# Mutating a nanobody against ribosome hibernation promoting factor

The target, ribosome hibernation promoting factor from a Verrucomicrobiales bacterium (possibly a single domain): MKLVLSTHKVTLSSALKSHVRHCIEKLDHQETHALKAFVNLERDHTGGSDRKYACTMKIALPGQNVVARDSESDLYAAIDLVTKKIQSQLRKRHNKFKAKNHKQAATAKRALRTMAA

The starting nanobody: QVQLVESGGGLVQAGGSLRLSCAASGNINDISIMGWYRQTPGSQRELVATIFGLNYGGAGNTNYVDSVKGRFTISGDNAKNTVYLQMSSLKPEDTAVYYCNLGQWDEETPERYDYWGQGTQVTVSS

In silico complex, binder last:
């Protein structure tokens, strides 16, 4: 999965970059037809201190993309929270297609991947 | 090229309610965030509320400034590219020009672009 990482008022350290890549690898394992990840990390001076950092994530799939955004006082916590939201959305999409085409369980899993075409 | 059209402002007595609307049109992508800011003379624009997500009304995808929590609710209608700000228990200190905002990212450059409405006046009398 190709990663585009964008930052605003956030220093992009090697540790931060590695953490984002680790999160993206978990998503890549969960969704084998994911094409591209877009991740934006930003510091928001206008919010309160408990919402200082925001993460926005998009996973490009054939068909309908999956997106999430959240804010936390800690940047790594924001990344982890958004990653979990994306994982939950991927599970819900998988379960909906399983329920719709349960006779074709393997095809349902492949249909989720090819619906990403 | 995004256009934002605000409506719903006006004069209301303390304790009253108003509902602001902001309709967005143009080139809007799926990683856009919409919200409301407010400004009084001599001050910077202050964040009021934002909404992000699949339906512009997802509870986990909203954010509020502390001074409006429990009184204001942001929601959205994805089909109309429209967000609403339901304002309740209004106070004189809520008097301001309210601006709709849309921020979105160009995935290629990648840069964030912000678009603003012209503002709508909300006046809360005591």
């Amino acid at each position: 999965m190709k990663l585009v990482l964008s930052t605003h008022k956030v220093t992009l350290s090697s540790a931060l970059k590695s953490h984002v890549r680790h999160c993206i690898e978990k998503l890549d394992h969960q969704e084998t037809h994911a094409l591209k990840a877009f991740v934006n990390l930003e510091r928001d001076h206008t919010g309160g201190s408990d919402r200082k950092y925001a993460c926005t994530m998009k996973i490009a799939l054939p068909g309908q993309n999956v997106v999430a955004r959240d804010s936390e006082s800690d940047l790594y916590a924001a990344i982890d929270l958004v990653t979990k939201k994306i994982q939950s959305q991927l599970r819900k999409r998988h379960n909906k297609f399983k329920a719709k085409n349960h006779k074709q369980a393997a095809t349902a899993k492949r249909a989720l991947r090819t619906m990403a075409a | 090229q995004v256009q934002l059209v605000e409506s719903g402002g006006g004069l209301v007595q303390a304790g009253g309610s108003l509902r602001l609307s902001c309709a967005a049109s143009g080139n809007i992508n799926d990683i856009s965030i919409m919200g409301w800011y407010r400004q009084t003379p001599g001050s910077q624009r202050e964040l009021v509320a934002t909404i992000f997500g699949l339906n512009y009304g997802g509870a986990g995808n909203t954010n509020y400034v502390d001074s409006v929590k429990g009184r204001f609710t942001i929601s959205g209608d994805n089909a109309k590219n429209t967000v609403y700000l339901q304002m309740s228990s209004l106070k004189p200190e809520d008097t301001a020009v309210y601006y709709c905002n849309l921020g979105q990212w160009d995935e290629e450059t990648p840069e964030r672009y912000d678009y603003w409405g012209q503002g709508t006046q909300v006046t809360v009398s005591s």

The site lies mostly on the target's strands, where hydrophobic Val4, Phe38 and Val67 sit among charged Lys36, Glu42, Lys58 and Arg69. Loops and a helix supply the rest. Numbering is sequential along each chain and follows no antibody scheme.

All structures and outcomes here are a model's predictions, plausible but untested by experiment. Each round mutates the parent, the best design so far, and is compared with it.

## F52Y + E107R + E108G

The binder's Phe52 (CDR2) rests on target Thr56, Val67, Ala68 and Arg69. In CDR3, Glu107 touches target Phe38 and pairs with Lys58, while Glu108 has no lasting partner. What does F52Y + E107R + E108G do?

It is predicted to weaken binding sharply, and no reliable pose emerges. Arg107 may repel target Lys58, though the three mutations cannot be separated.

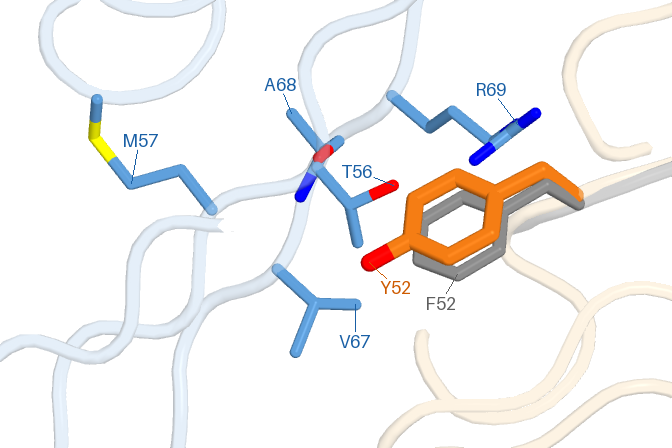
F52Y overlaid on the parent's pose, with the old side chain gray, the new one orange and target Thr56, Val67, Ala68 and Arg69 blue. Throughout, dashed lines are the polar contacts of just the one model drawn; some don't hold up in repeat predictions, and the text doesn't count them.

## D30T

Asp30, in CDR1, forms a salt bridge with target Lys58 and a hydrogen bond to target Asn65. How does D30T fare?

The modelled interaction gets much weaker, leaving the nanobody's placement uncertain. Threonine can hydrogen-bond but is neutral, so the lost charge pair is the likely cause.

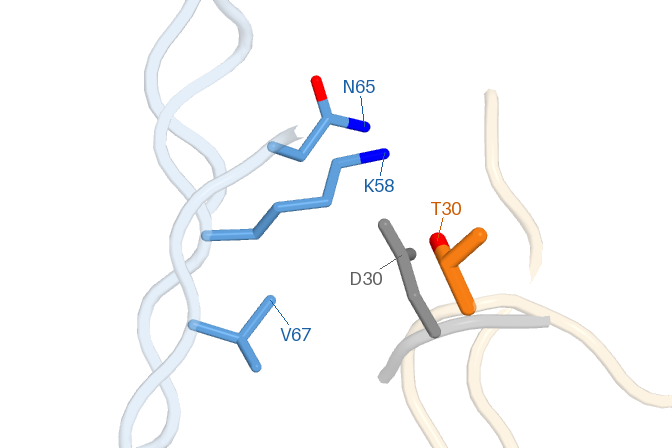
D30T beside target Lys58, Asn65 and Val67.

## I33E + W105F + R112H

Ile33 (CDR1) leans on target Arg69. In CDR3, Trp105 covers target Phe38, Asn40 and Thr56, hydrogen-bonding to Asn40, and Arg112 pairs with target Glu42 near Arg69. What follows from I33E + W105F + R112H?

The variant badly underperforms in silico and has no convincing pose. Phenylalanine lacks tryptophan's hydrogen-bond donor, histidine is mostly neutral, and glutamate puts charge in a hydrophobic position. Any of these could contribute.

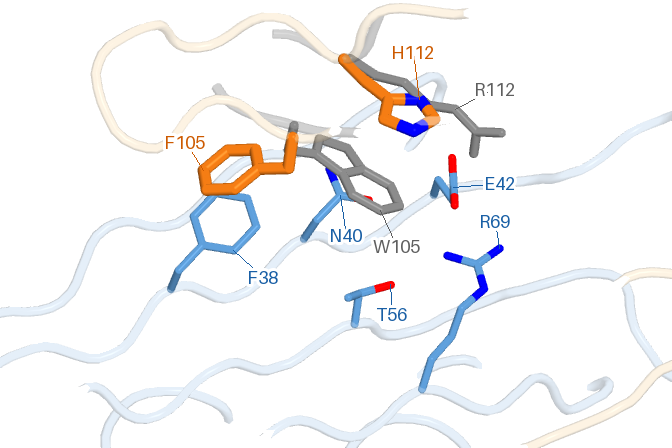
W105F and R112H on the parent's pose, with target Phe38, Asn40, Glu42, Thr56 and Arg69.

## E108D

The binder's Glu108 makes no consistent contact. Does shortening it with E108D matter?

Predicted binding is about the same, and the parent stays. Asp108 finds no regular partner either, which probably explains the indifference.

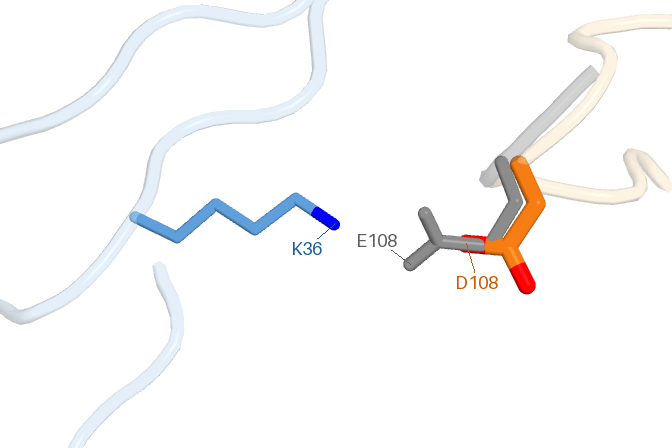
E108D near target Lys36.

## D30T + I33T + F52L

The binder's Asp30 holds target Lys58 and Asn65, while its Ile33 and Phe52 share target Arg69. What happens with D30T + I33T + F52L?

The combination is expected to hurt greatly, and the model cannot place it securely. D30T did as much alone, so little is learned about the other two.

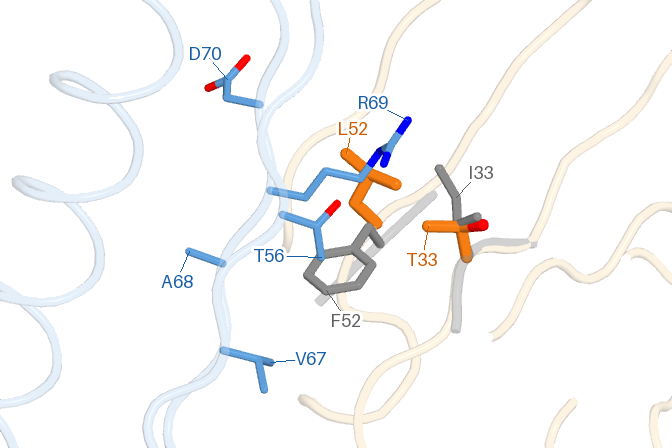
F52L and I33T on the parent's pose, with target Thr56, Val67, Arg69 and Asp70.

## D30F + F52L + L54M

Leu54 (CDR2) has no stable contact, whereas Asp30 pairs with target Lys58 and Phe52 covers the patch around target Val67. How does D30F + F52L + L54M compare?

It underperforms by a wide margin in silico, with no dependable pose. Removing the acid at binder position 30 is again a plausible cause, though not isolated here.

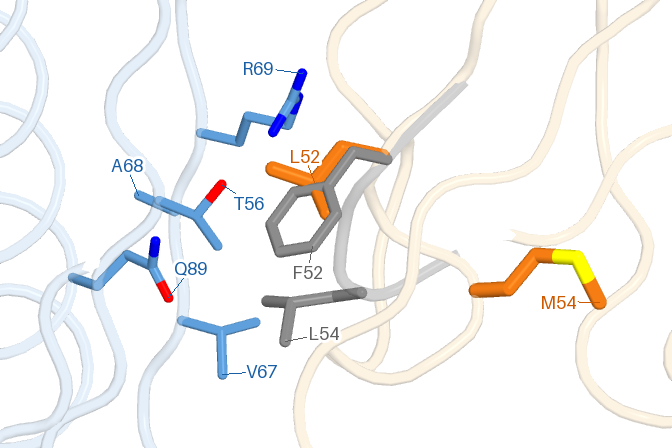
F52L and L54M on the parent's pose, with target Thr56, Val67, Arg69 and Gln89.

## I31A + F52Y + E108D

Ile31 (CDR1) nestles against target Phe38, Lys58 and Val67. The binder's Phe52 also touches that valine, and its Glu108 is unengaged. What comes of I31A + F52Y + E108D?

A large weakening of binding is predicted, and the pose is unresolved. Since E108D was neutral alone, suspicion falls on alanine's reduced hydrophobic surface, tyrosine's added hydroxyl, or both.

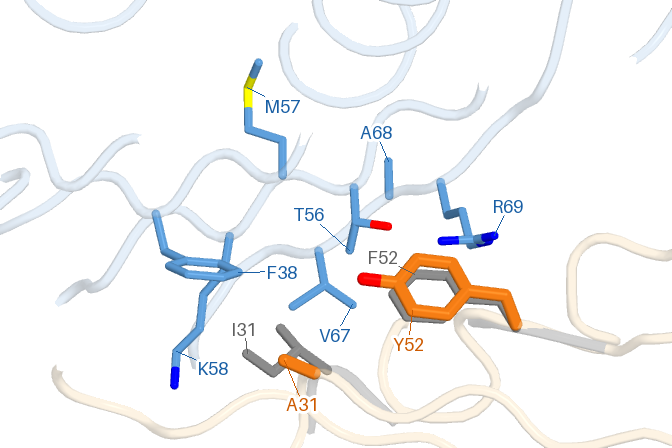
F52Y and I31A on the parent's pose, with target Phe38, Thr56, Lys58, Val67 and Arg69.

## L54I + E107A + P110L

Pro110 (CDR3) lies against target Val4 and Ser6, with a backbone hydrogen bond to the serine. Glu107 meets target Phe38 and Lys58, and the binder's Leu54 has no fixed partner. What does L54I + E107A + P110L change?

The modelled interaction gets weaker. Leu110 touches target Val4, Ser6 and Phe38 but loses the hydrogen bond, while Ile54 and Ala107 make no lasting contact. The added packing probably cannot repay the missing hydrogen bond and salt bridge.

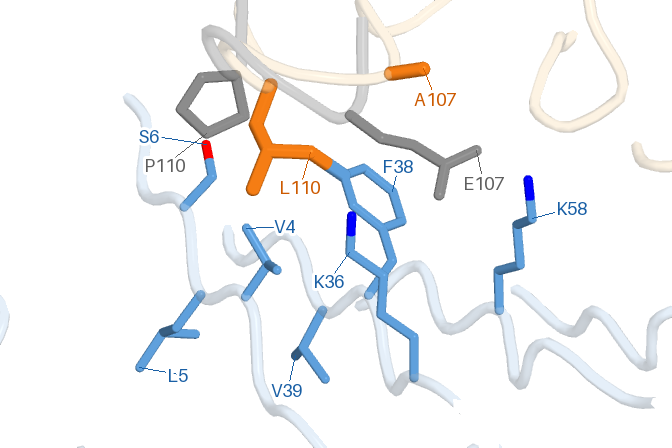
P110L and E107A with target Val4, Ser6, Phe38 and Lys58.

## I31D

The binder's Ile31 touches target Lys58 as well as Phe38 and Val67. What if I31D puts an acid there?

This is expected to hurt severely, and no trustworthy pose remains. Despite the nearby lysine, the spot seems to need hydrophobic packing, and burying a carboxylate is costly.

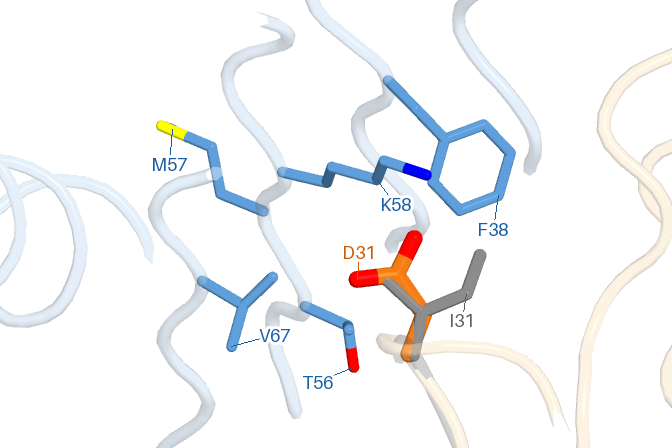
I31D on the parent's pose, with target Phe38, Lys58 and Val67.

## P110G

The binder's Pro110 sits on target Val4 and Ser6. What happens when P110G removes its ring?

The variant outperforms the parent in silico and replaces it. Gly110 keeps the backbone hydrogen bond to target Ser6 without the packing, and Glu107 leaves target Phe38. Glu108 now forms salt bridges with target Lys2 and Lys36, so a more flexible loop may be settling differently.

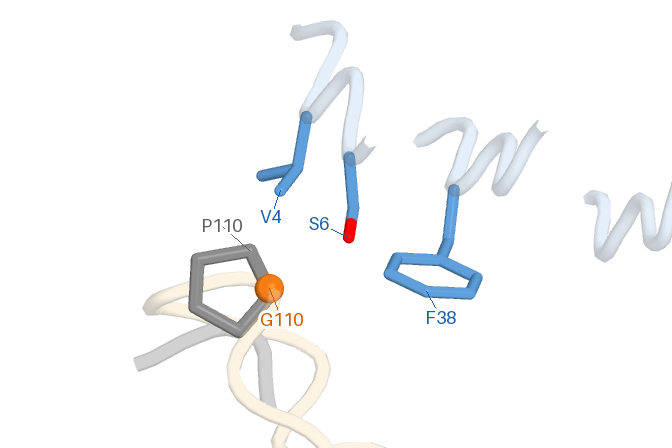
P110G with target Val4, Ser6 and Phe38.

## F52L + E107K + E108F

In this parent, Glu107 pairs with target Lys58, Glu108 with target Lys2 and Lys36, and Phe52 still covers the patch around target Val67. How does F52L + E107K + E108F do?

It is predicted to weaken binding greatly, with no clear placement. Stripping two acids from a lysine-rich surface and adding a positive charge is a likely cause, although F52L may contribute.

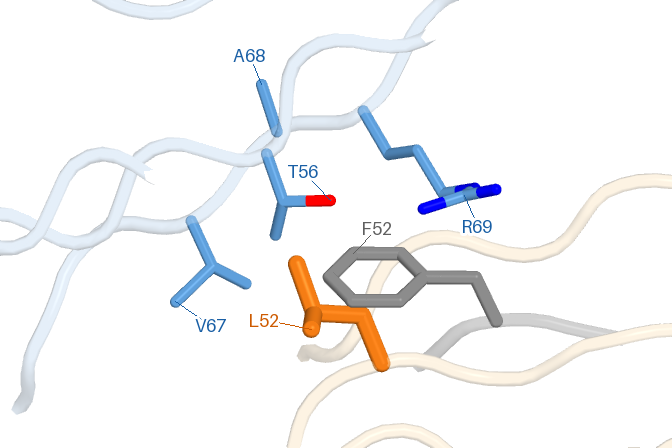
F52L with target Thr56, Val67, Ala68 and Arg69.

## G110D

The binder's Gly110 holds target Ser6 through a backbone hydrogen bond. What is the effect of G110D?

The modelled interaction becomes far weaker, and the pose is in doubt. Proline and leucine both allowed a pose, so charge near hydrophobic target Val4 and Phe38 may be the main problem.

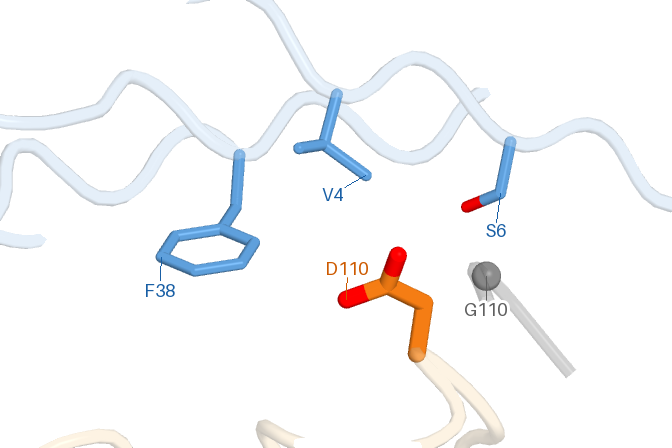
G110D with target Val4, Ser6 and Phe38.

## I33L + G103V + E108D

Ile33 touches target Arg69, Gly103 (CDR3) has no regular contact, and Glu108 bridges target Lys2 and Lys36. Where does I33L + G103V + E108D lead?

It is predicted to strengthen binding and becomes the parent. Leu33 stays on target Arg69, Asp108 keeps only target Lys36, and Val103 remains unengaged. Elsewhere, Glu107 regains target Phe38 and pairs with Lys36, and framework Tyr37 meets target Thr46. A subtle repositioning may be responsible, but no single mutation can be credited.

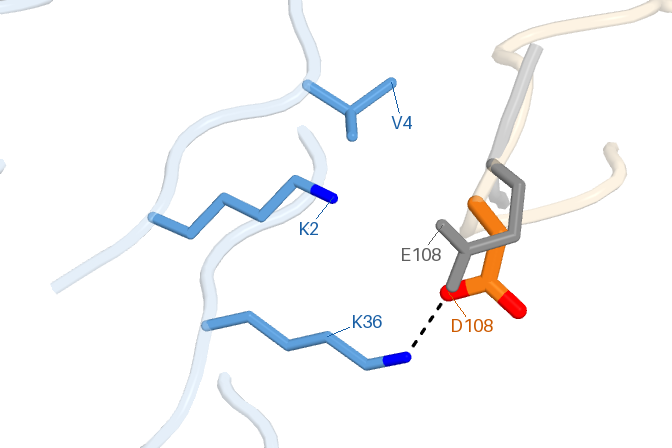
E108D with target Lys2, Val4 and Lys36.

## Y56V + D108R + G110L

The binder's Tyr56 (CDR2) lies on target Val66 and Val67 and hydrogen-bonds to target Gln89 and the Asn65 backbone. Asp108 pairs with target Lys36, and Gly110 bonds to target Ser6. What about Y56V + D108R + G110L?

This set underperforms in silico. Val56 retains only target Val67, Arg108 has no steady partner, and Leu110 trades its hydrogen bond for packing against target Val4, Ser6 and Phe38. The lost polar contacts probably outweigh a regained hydrogen bond from Trp105 to target Asn40.

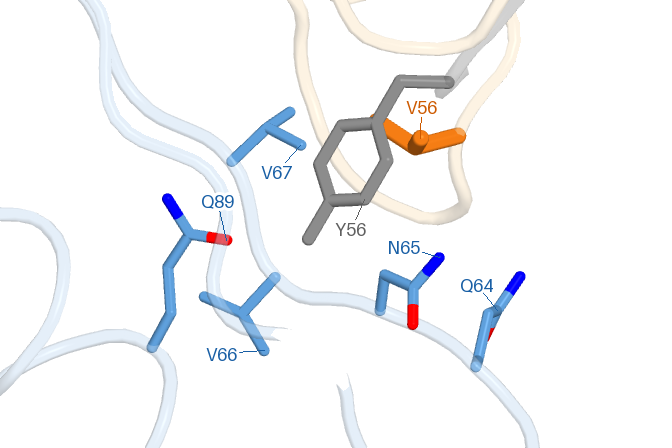
Y56V with target Asn65, Val66, Val67 and Gln89.

## L33Y + F52L + D108A

Leu33 touches target Arg69, Phe52 spans target Thr56 and Val67 through Arg69, and Asp108 pairs with target Lys36. How does L33Y + F52L + D108A fare?

It is expected to hurt. Tyr33 adds hydrogen bonds to target Glu42 and Arg69, but Leu52 loses target Thr56 and Ala108 only grazes target Val4. Ile31 also leaves target Val67, and Glu107 loses its salt bridge to target Lys36 and its packing on Phe38. Together these losses seem to exceed the gain.

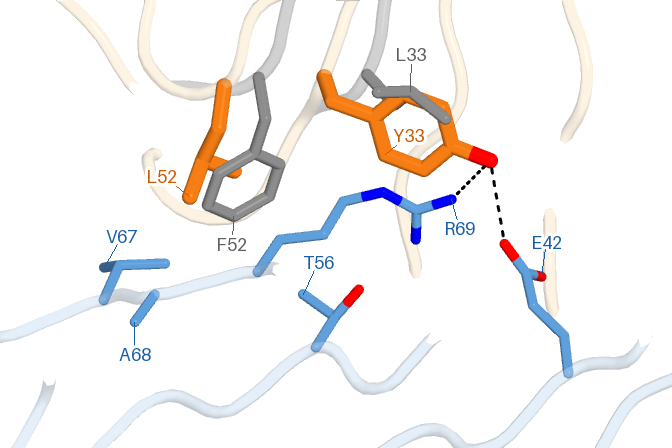
F52L and L33Y with target Glu42, Thr56, Val67 and Arg69.

## I33L + G103V + E108D + P110G

The best design carries these four mutations. It far outperforms the start in silico, and its interface is predicted with confidence.

Its sequence: QVQLVESGGGLVQAGGSLRLSCAASGNINDISLMGWYRQTPGSQRELVATIFGLNYGGAGNTNYVDSVKGRFTISGDNAKNTVYLQMSSLKPEDTAVYYCNLVQWDEDTGERYDYWGQGTQVTVSS

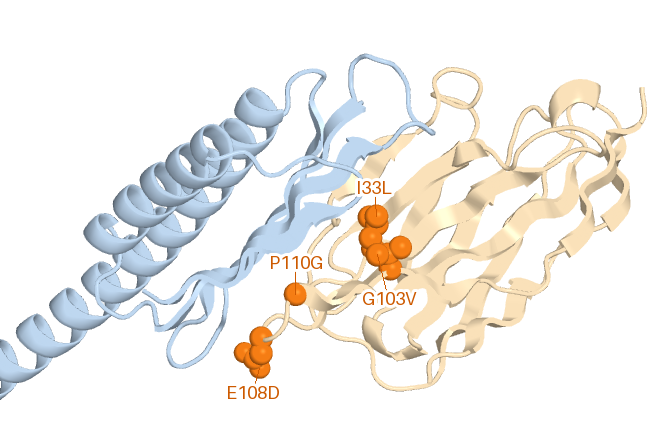
The final complex, with the target pale blue, the binder pale orange and the side chains changed by I33L + G103V + E108D + P110G as orange spheres.

## What does this target want from a binder?

The predictions favor a hydrophobic center, with binder Ile31, Phe52 and Trp105 over target Phe38, Thr56 and Val67, and Leu33 against target Arg69. Around it they favor complementary charges: Asp30 and Glu107 for target Lys58, Glu107 and Asp108 for target Lys36, and Arg112 for target Glu42. The binder's Tyr56 adds packing and hydrogen bonds, and glycine at 110 keeps the backbone bond to target Ser6.

Single mutations give the firmest guidance: keep the acid at binder position 30, prefer glycine at 110, and avoid aspartate at 31 or 110. The predictions also disfavor positive residues at 107 or 108 and replacements of the aromatics at 52, 56 and 105, though these were tried only alongside other mutations.